Scientist: This site on the DUF5043 domain-containing protein from Candidatus Bacteroides intestinipullorum mixes exposed strand backbone, nonpolar side chains and polar loops. A binder has to cover greasy surface while replacing the hydrogen bonds that water supplies.

The target is: MRTFLFLFSLCMAITAFAQDDSSWEVNHYEHTRTFVEEGYTYQCDVKYGYVTLYNAANQWTYADQIDNRTGKLYTSNLGENDVFEMSDETAKAIIRIVNQSFSQEEARRITDNGFMLTLFFSPVTGDLAEVCFNFSIFRDSARIPISYYRDIELQLKEQVHVKVLEGGKHLTYLMTCVTLAPEGRLSVMQP

The starting 63-residue minibinder is: MEGYRLIVFDPPSPEAFELLMAAYFALSDDDDDDDDDGMDDEDEEELKEIARRNGIRPRIFRV

Colleague: Every structure and outcome here is a computed prediction, untested by experiment. The binder's first strand pairs with the target strand around Cys177 to Ala181, and its first helix lies against target Met116 and Tyr50. Mutated residues are always the binder's, and the partners they touch are the target's.

Scientist: What happens with Leu20Tyr, Phe25Glu, Asp34Glu and Gly55Leu?

Colleague: In the first helix, Leu20 rests on Cys177, and Phe25 on Tyr50, Asn134 and Phe135. In the loops, Asp34 has no steady partner and Gly55 grazes Leu78 and Gly79. Predicted binding is greatly reduced, with no reliable placement. Putting a charge against aromatic rings may contribute.

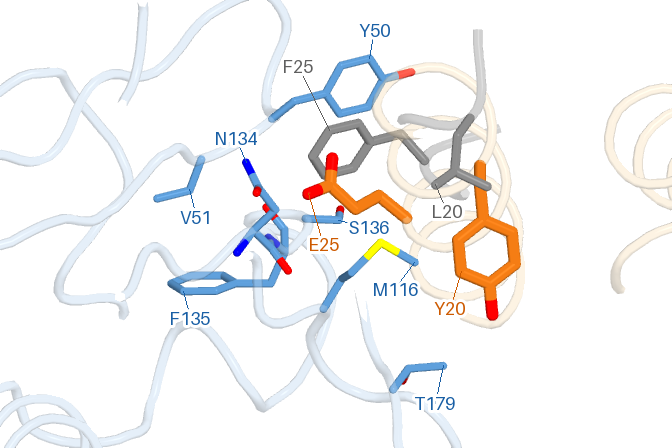
Phe25Glu and Leu20Tyr on the parent pose near target Tyr50, Met116 and Phe135, with old side chains gray, new ones orange and target residues blue. Here and below, any dashes link polar atoms that lie close in one sampled model; a bond that most other predictions lack is treated as absent in the text.

Scientist: And Tyr4Phe, Val8Pro, Asp36Phe and Asp37Leu?

Colleague: On the first strand, Tyr4 touches Ile95, Asn99 and Pro182, and Val8 touches Val178. Loop residues Asp36 and Asp37 lie near Asp140 and Arg139, respectively. The variant scores far below the parent sequence and cannot be placed confidently. Proline lacks a backbone NH and may distort the strand.

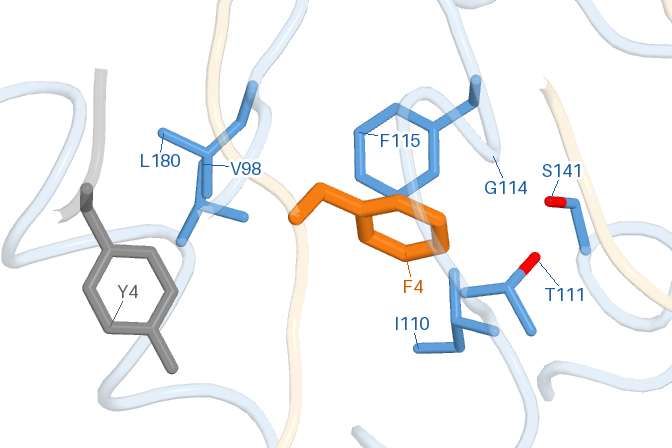
Tyr4Phe on the parent pose, near target Thr111 and Leu180.

Scientist: What about Phe9Met, Pro11Met, Tyr24Leu and Val63Trp?

Colleague: Phe9 pairs with Cys177 and touches Met116, Pro11 meets Met175 and Cys177, and Val63 meets Lys92 and Ile95. Tyr24 hydrogen-bonds to the backbone of Asn113 through Phe115. Predicted binding is sharply reduced, leaving the pose uncertain. Leucine's inability to make those hydrogen bonds is one possible cause.

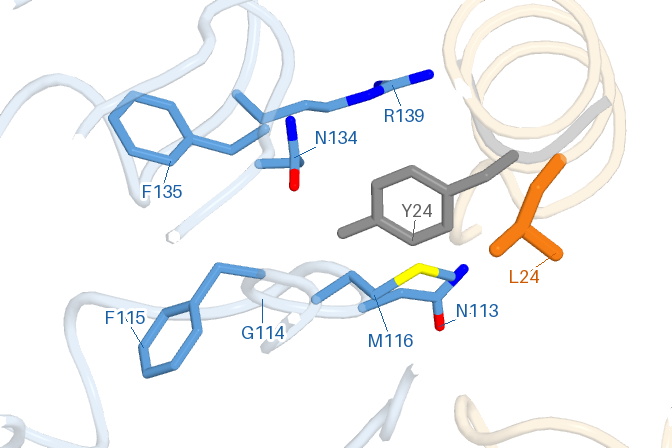
Tyr24Leu beside target Asn113, Gly114 and Phe115.

Scientist: Arg5Tyr, Leu6Met, Phe9Ile and Pro12Leu?

Colleague: Arg5 forms a salt bridge with Glu183, and Leu6 nestles among Ala91, Ile94, Ile95, Val178 and Leu180. Phe9 touches Met116, while Pro12 bonds backbone to backbone with Ser76. This scores far lower, without a dependable pose. Reshaping so much of the strand may spoil its fit.

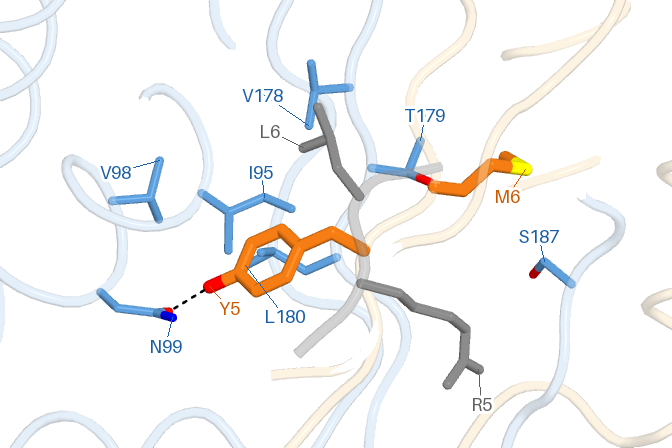
Arg5Tyr and Leu6Met near target Ile95, Val178 and Leu180.

Scientist: Suppose Leu6Met comes with only Asp10Tyr?

Colleague: Leu6 fills that nonpolar pocket, and Asp10, just past the strand, hydrogen-bonds to Asn81 and Thr176. Predicted binding is greatly reduced, and no clear pose emerges. Flexible methionine may fit poorly, or tyrosine may be too bulky to keep the loop's bonds.

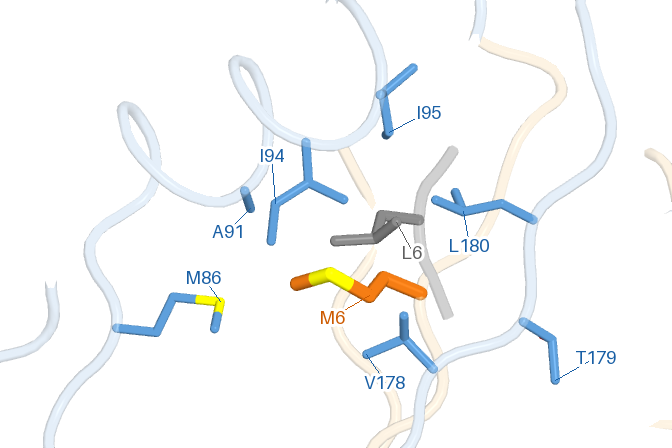
Leu6Met among target Ala91, Ile94, Ile95 and Leu180.

Scientist: How do Arg5Lys and Arg59Tyr fare?

Colleague: Arg5 engages Ala181, Pro182 and Glu183, while Arg59, on the second strand, skims Asn81, Phe84 and Met86. The variant scores far below the parent sequence. With no trustworthy pose, the contacts cannot explain why.

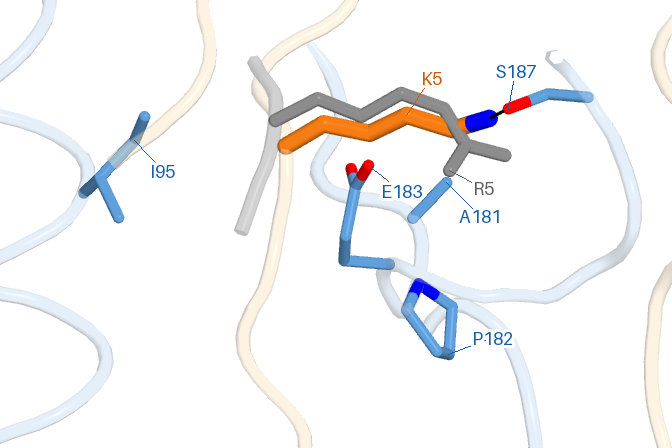
Arg5Lys near target Ala181, Pro182 and Glu183.

Scientist: And Ser13Met, Phe17Trp, Tyr24Phe and Glu44Lys?

Colleague: Ser13 brushes Tyr74 and Thr75, and Phe17 touches Cys177. Tyr24 bonds to the backbone around Asn113, and Glu44, in the second helix, also bonds to Asn113. Predicted binding is much reduced, and the placement is unresolved. Losing the tyrosine hydroxyl could matter, though its effect isn't isolated.

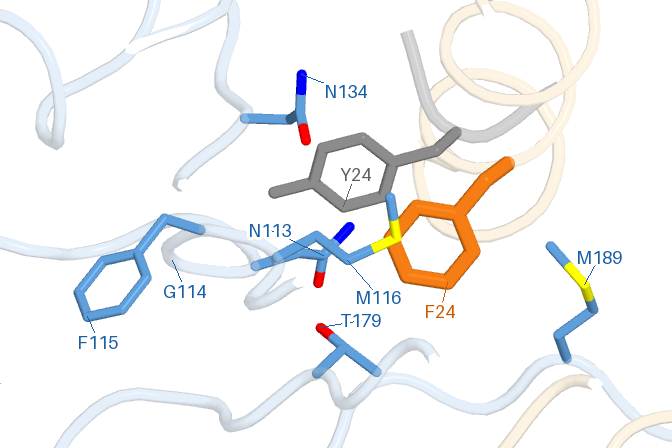
Tyr24Phe beside target Asn113, Phe115 and Met116.

Scientist: What about Tyr4Met with Phe25Leu?

Colleague: Tyr4 lies against Ile95, Asn99 and Pro182, and Phe25 against Tyr50, Asn134 and Phe135. Predicted binding is improved, so this becomes the parent sequence. Met4 trades Asn99 for Thr111, Leu180 and Ala181, while Leu25 keeps Tyr50 and Phe135. Binder Arg5 loses its salt bridge. Methionine may settle where a rigid ring cannot, though either mutation could be responsible.

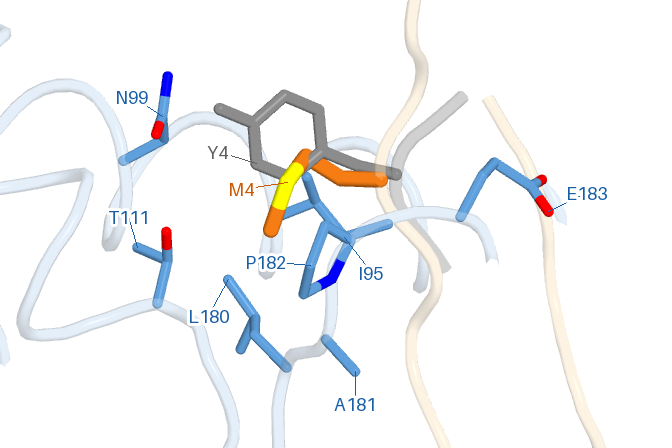
Tyr4Met among target Ile95, Thr111, Leu180 and Pro182.

Scientist: From there, Leu6Thr, Phe9Gln, Asp29Met and Phe61Leu?

Colleague: Leu6 occupies its pocket and Phe9 covers Met116. Loop residue Asp29 now touches Phe138, and Phe61, on the second strand, meets Asp88 and Ala91. The variant scores far lower and lacks a reliable pose. Polar side chains at 6 and 9 probably suit their greasy surroundings badly.

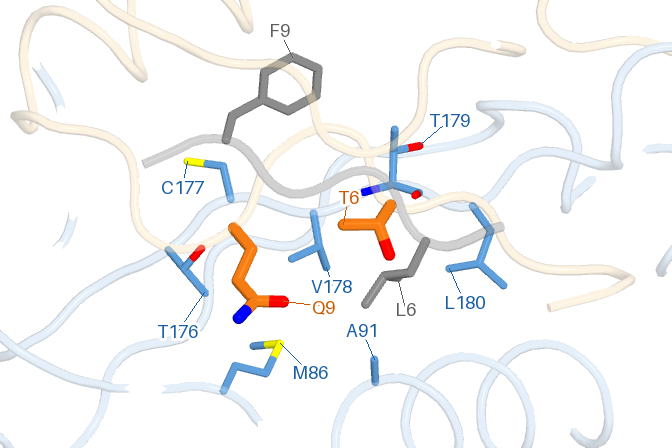
Leu6Thr and Phe9Gln on the parent pose, near target Ala91, Cys177 and Val178.

Scientist: Asp10Leu with Arg62Phe?

Colleague: Asp10 hydrogen-bonds to Asn81 and Thr176, and Arg62, on the second strand, forms a salt bridge with Glu183. Predicted binding is greatly reduced. Leu10 now leans on Asn81 and Phe84, and Phe62 on Glu183, apparently a poor exchange for the polar bonds.

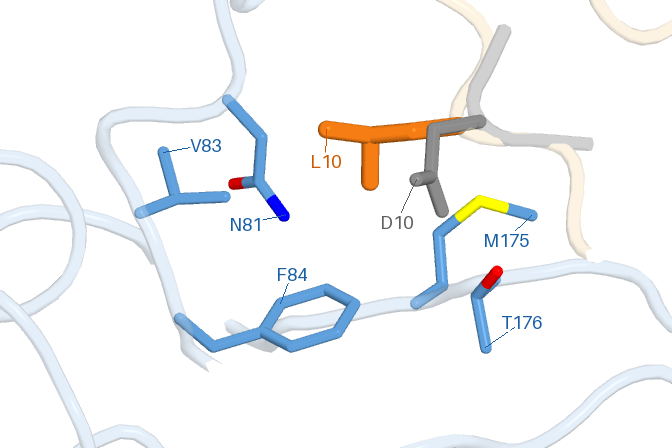
Asp10Leu near target Asn81, Phe84 and Thr176.

Scientist: What do Leu20Ile and Asp37Gly do?

Colleague: Leu20 rests on Cys177, while Asp37 makes a backbone hydrogen bond with Arg139 and sits near the like-charged Asp140. This scores far below the parent sequence. Ile20 scarcely reaches Met116 and Cys177, and Gly37 only grazes Asp112. Branching nearer the backbone may cost packing, and glycine may loosen the loop.

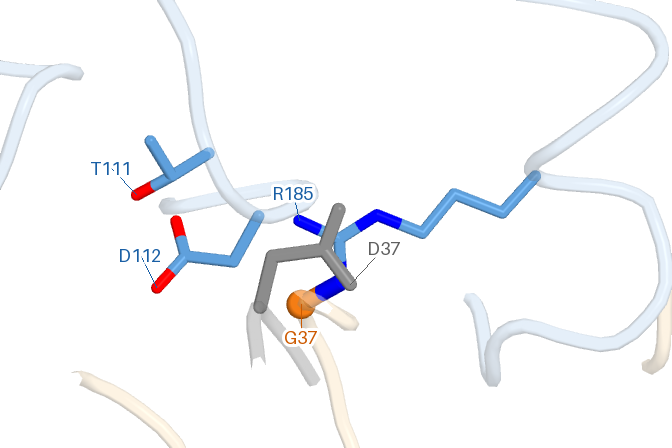
Asp37Gly near target Asp112, with the parent binder laid onto the new pose.

Scientist: And Glu2Gln, Ile7Leu, Phe17Glu and Phe61Leu?

Colleague: Glu2 has no steady partner, Ile7 pairs with Thr179, Phe17 touches Met175 and Cys177, and Phe61 touches Asp88 and Ala91. Predicted binding is reduced. Gln2 stays free and Leu7 preserves the pairing, but Glu17 keeps only Met175 and Leu61 only Ala91. An acid beside methionine, or thinner packing at 61, may be the cost.

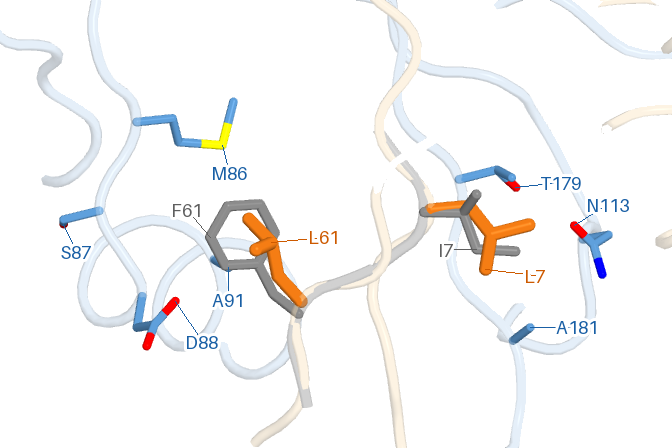
Ile7Leu and Phe61Leu near target Asp88, Ala91 and Thr179.

Scientist: Glu2Pro, Pro11Phe, Met21Phe and Ser28Leu?

Colleague: Glu2 is free and Pro11 touches Cys177. In the first helix, Met21 meets Met116 and Asn134, and Ser28 hydrogen-bonds to Arg139. The variant scores far lower, with no convincing placement. The new rings may crowd the interface.

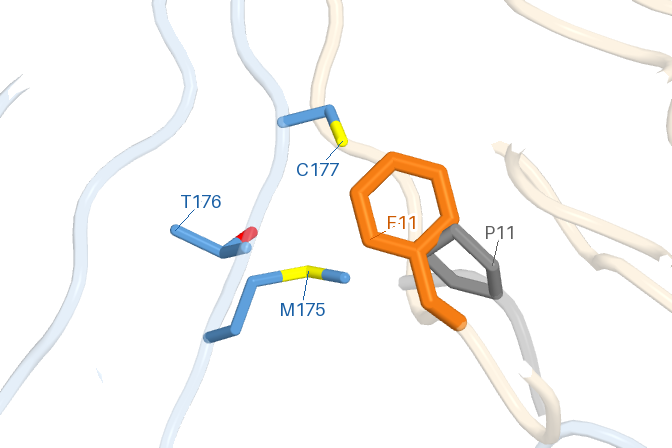
Pro11Phe on the parent pose, beside target Met175, Thr176 and Cys177.

Scientist: How about Glu2Arg, Arg5Gln, Pro11Ala and Leu25Ile?

Colleague: Glu2 is free, Arg5 contacts Ala181 through Glu183, Pro11 meets Cys177, and Leu25 meets Tyr50 and Phe135. Predicted binding is sharply reduced, and the binder shifts. Arg2 stays free, Gln5 keeps Ala181 and reaches Leu186, Ala11 meets Phe84 and Met175, and Ile25 loses Phe135. The shift may be the problem, since binder Phe9 leaves Met116 and binder Pro12 loses its Ser76 bond.

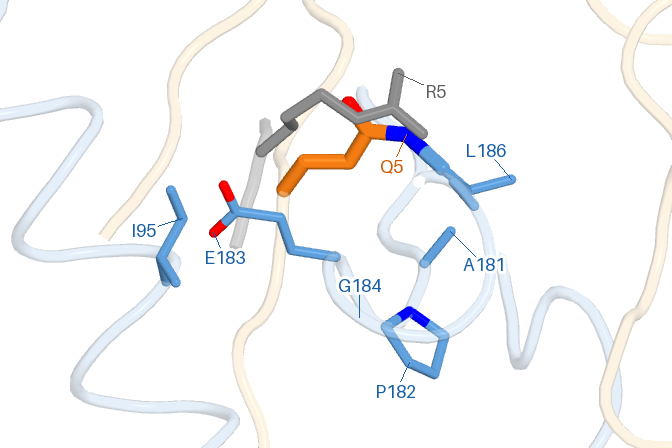
Arg5Gln near target Ala181, Glu183 and Leu186.

Scientist: Val8Leu with Met21Tyr?

Colleague: Val8 sits on Val178, and Met21 on Met116 and Asn134. This scores far below the parent sequence. Leu8 adds Phe84 and Met86, while Tyr21 swaps Met116 for Tyr50 and bonds to the backbone of Val51 and Phe135. But the pose moves, pulling binder Met4 off Thr111 and binder Arg5 off Pro182 and Glu183. Larger side chains may gain local contacts at the expense of overall fit.

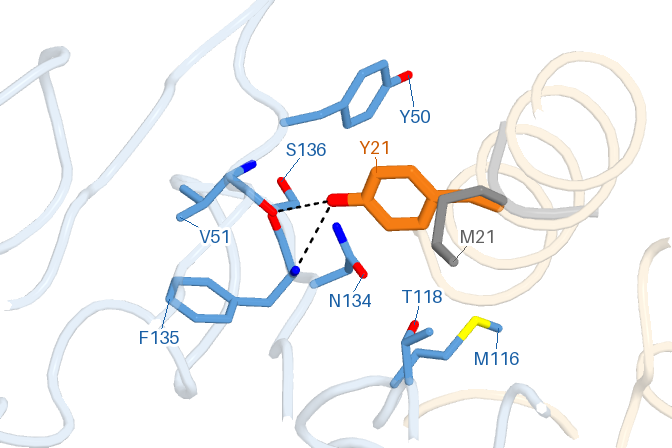
Met21Tyr among target Tyr50, Val51, Met116 and Phe135.

Scientist: And Arg5Lys, Ile7Thr, Asp10Thr and Phe17Arg?

Colleague: Arg5 and Ile7 pair with Ala181 and Thr179, Asp10 bonds to Asn81 and Thr176, and Phe17 touches Met175 and Cys177. Predicted binding is improved, and these mutations are kept. Lys5 and Thr7 preserve the backbone pairing. Thr10 retains the Thr176 bond and touches Phe84, while Arg17 lies along Met175 and hydrogen-bonds to Tyr173. Combining packing with hydrogen bonding may help, but no single mutation can take the credit.

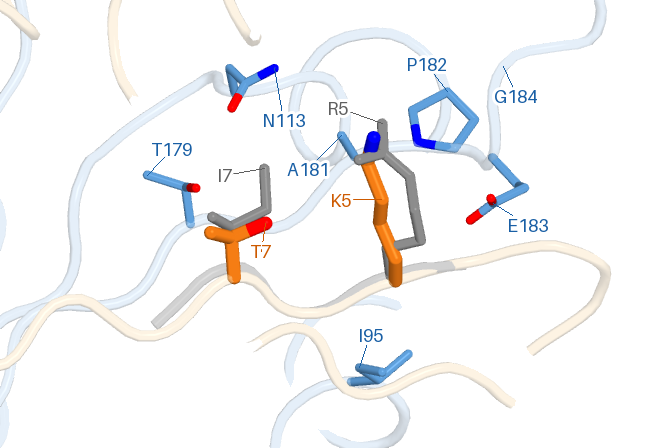
Arg5Lys and Ile7Thr near target Thr179, Ala181 and Glu183.

Scientist: Which design is best overall?

Colleague: That one, which scores far above the start and carries Tyr4Met, Arg5Lys, Ile7Thr, Asp10Thr, Phe17Arg and Phe25Leu.

Its sequence is: MEGMKLTVFTPPSPEARELLMAAYLALSDDDDDDDDDGMDDEDEEELKEIARRNGIRPRIFRV

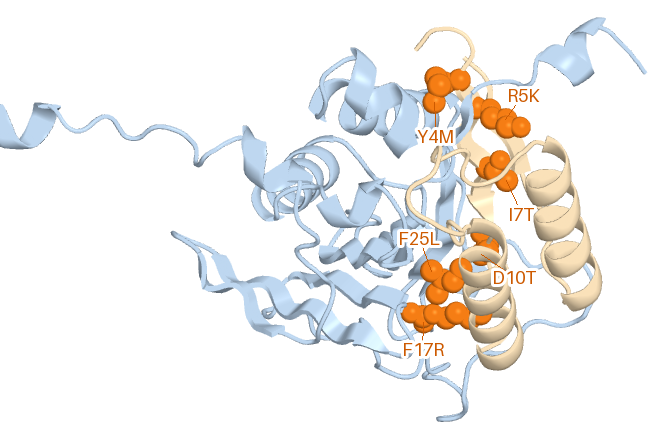
The final complex, with the target pale blue, the binder pale orange and side chains that differ from the start as orange spheres.

Scientist: So what does this target want from a binder?

Colleague: Mutations always come in groups here, so individual preferences are inferences. The predictions favor a strand whose backbone at binder positions 5, 7 and 9 pairs with target Ala181, Thr179 and Cys177. Side chains at 5 and 7 can vary, although Lys5 appears in both a lower-scoring and a higher-scoring variant. Nonpolar binder residues Met4, Leu6, Val8 and Phe9 supply the packing, with Phe61 against the neighboring target helix.

On the binder's first helix, they favor Leu20 and Met21 over target Met116, Leu25 against the target's aromatic rings, and Tyr24 with its hydroxyl available to target backbone. Around the edges, they favor a small polar residue at 10 for target Thr176, a long hydrogen-bond donor at 17 for target Tyr173, and a positive charge at 62 for target Glu183.

They disfavor proline within the pairing strand, polar replacements at 6 and 9, acids at 17 and 25, extra bulk at 8, 11 and 21, and exchanging the polar groups at 10, 24 and 62 for plain hydrocarbon.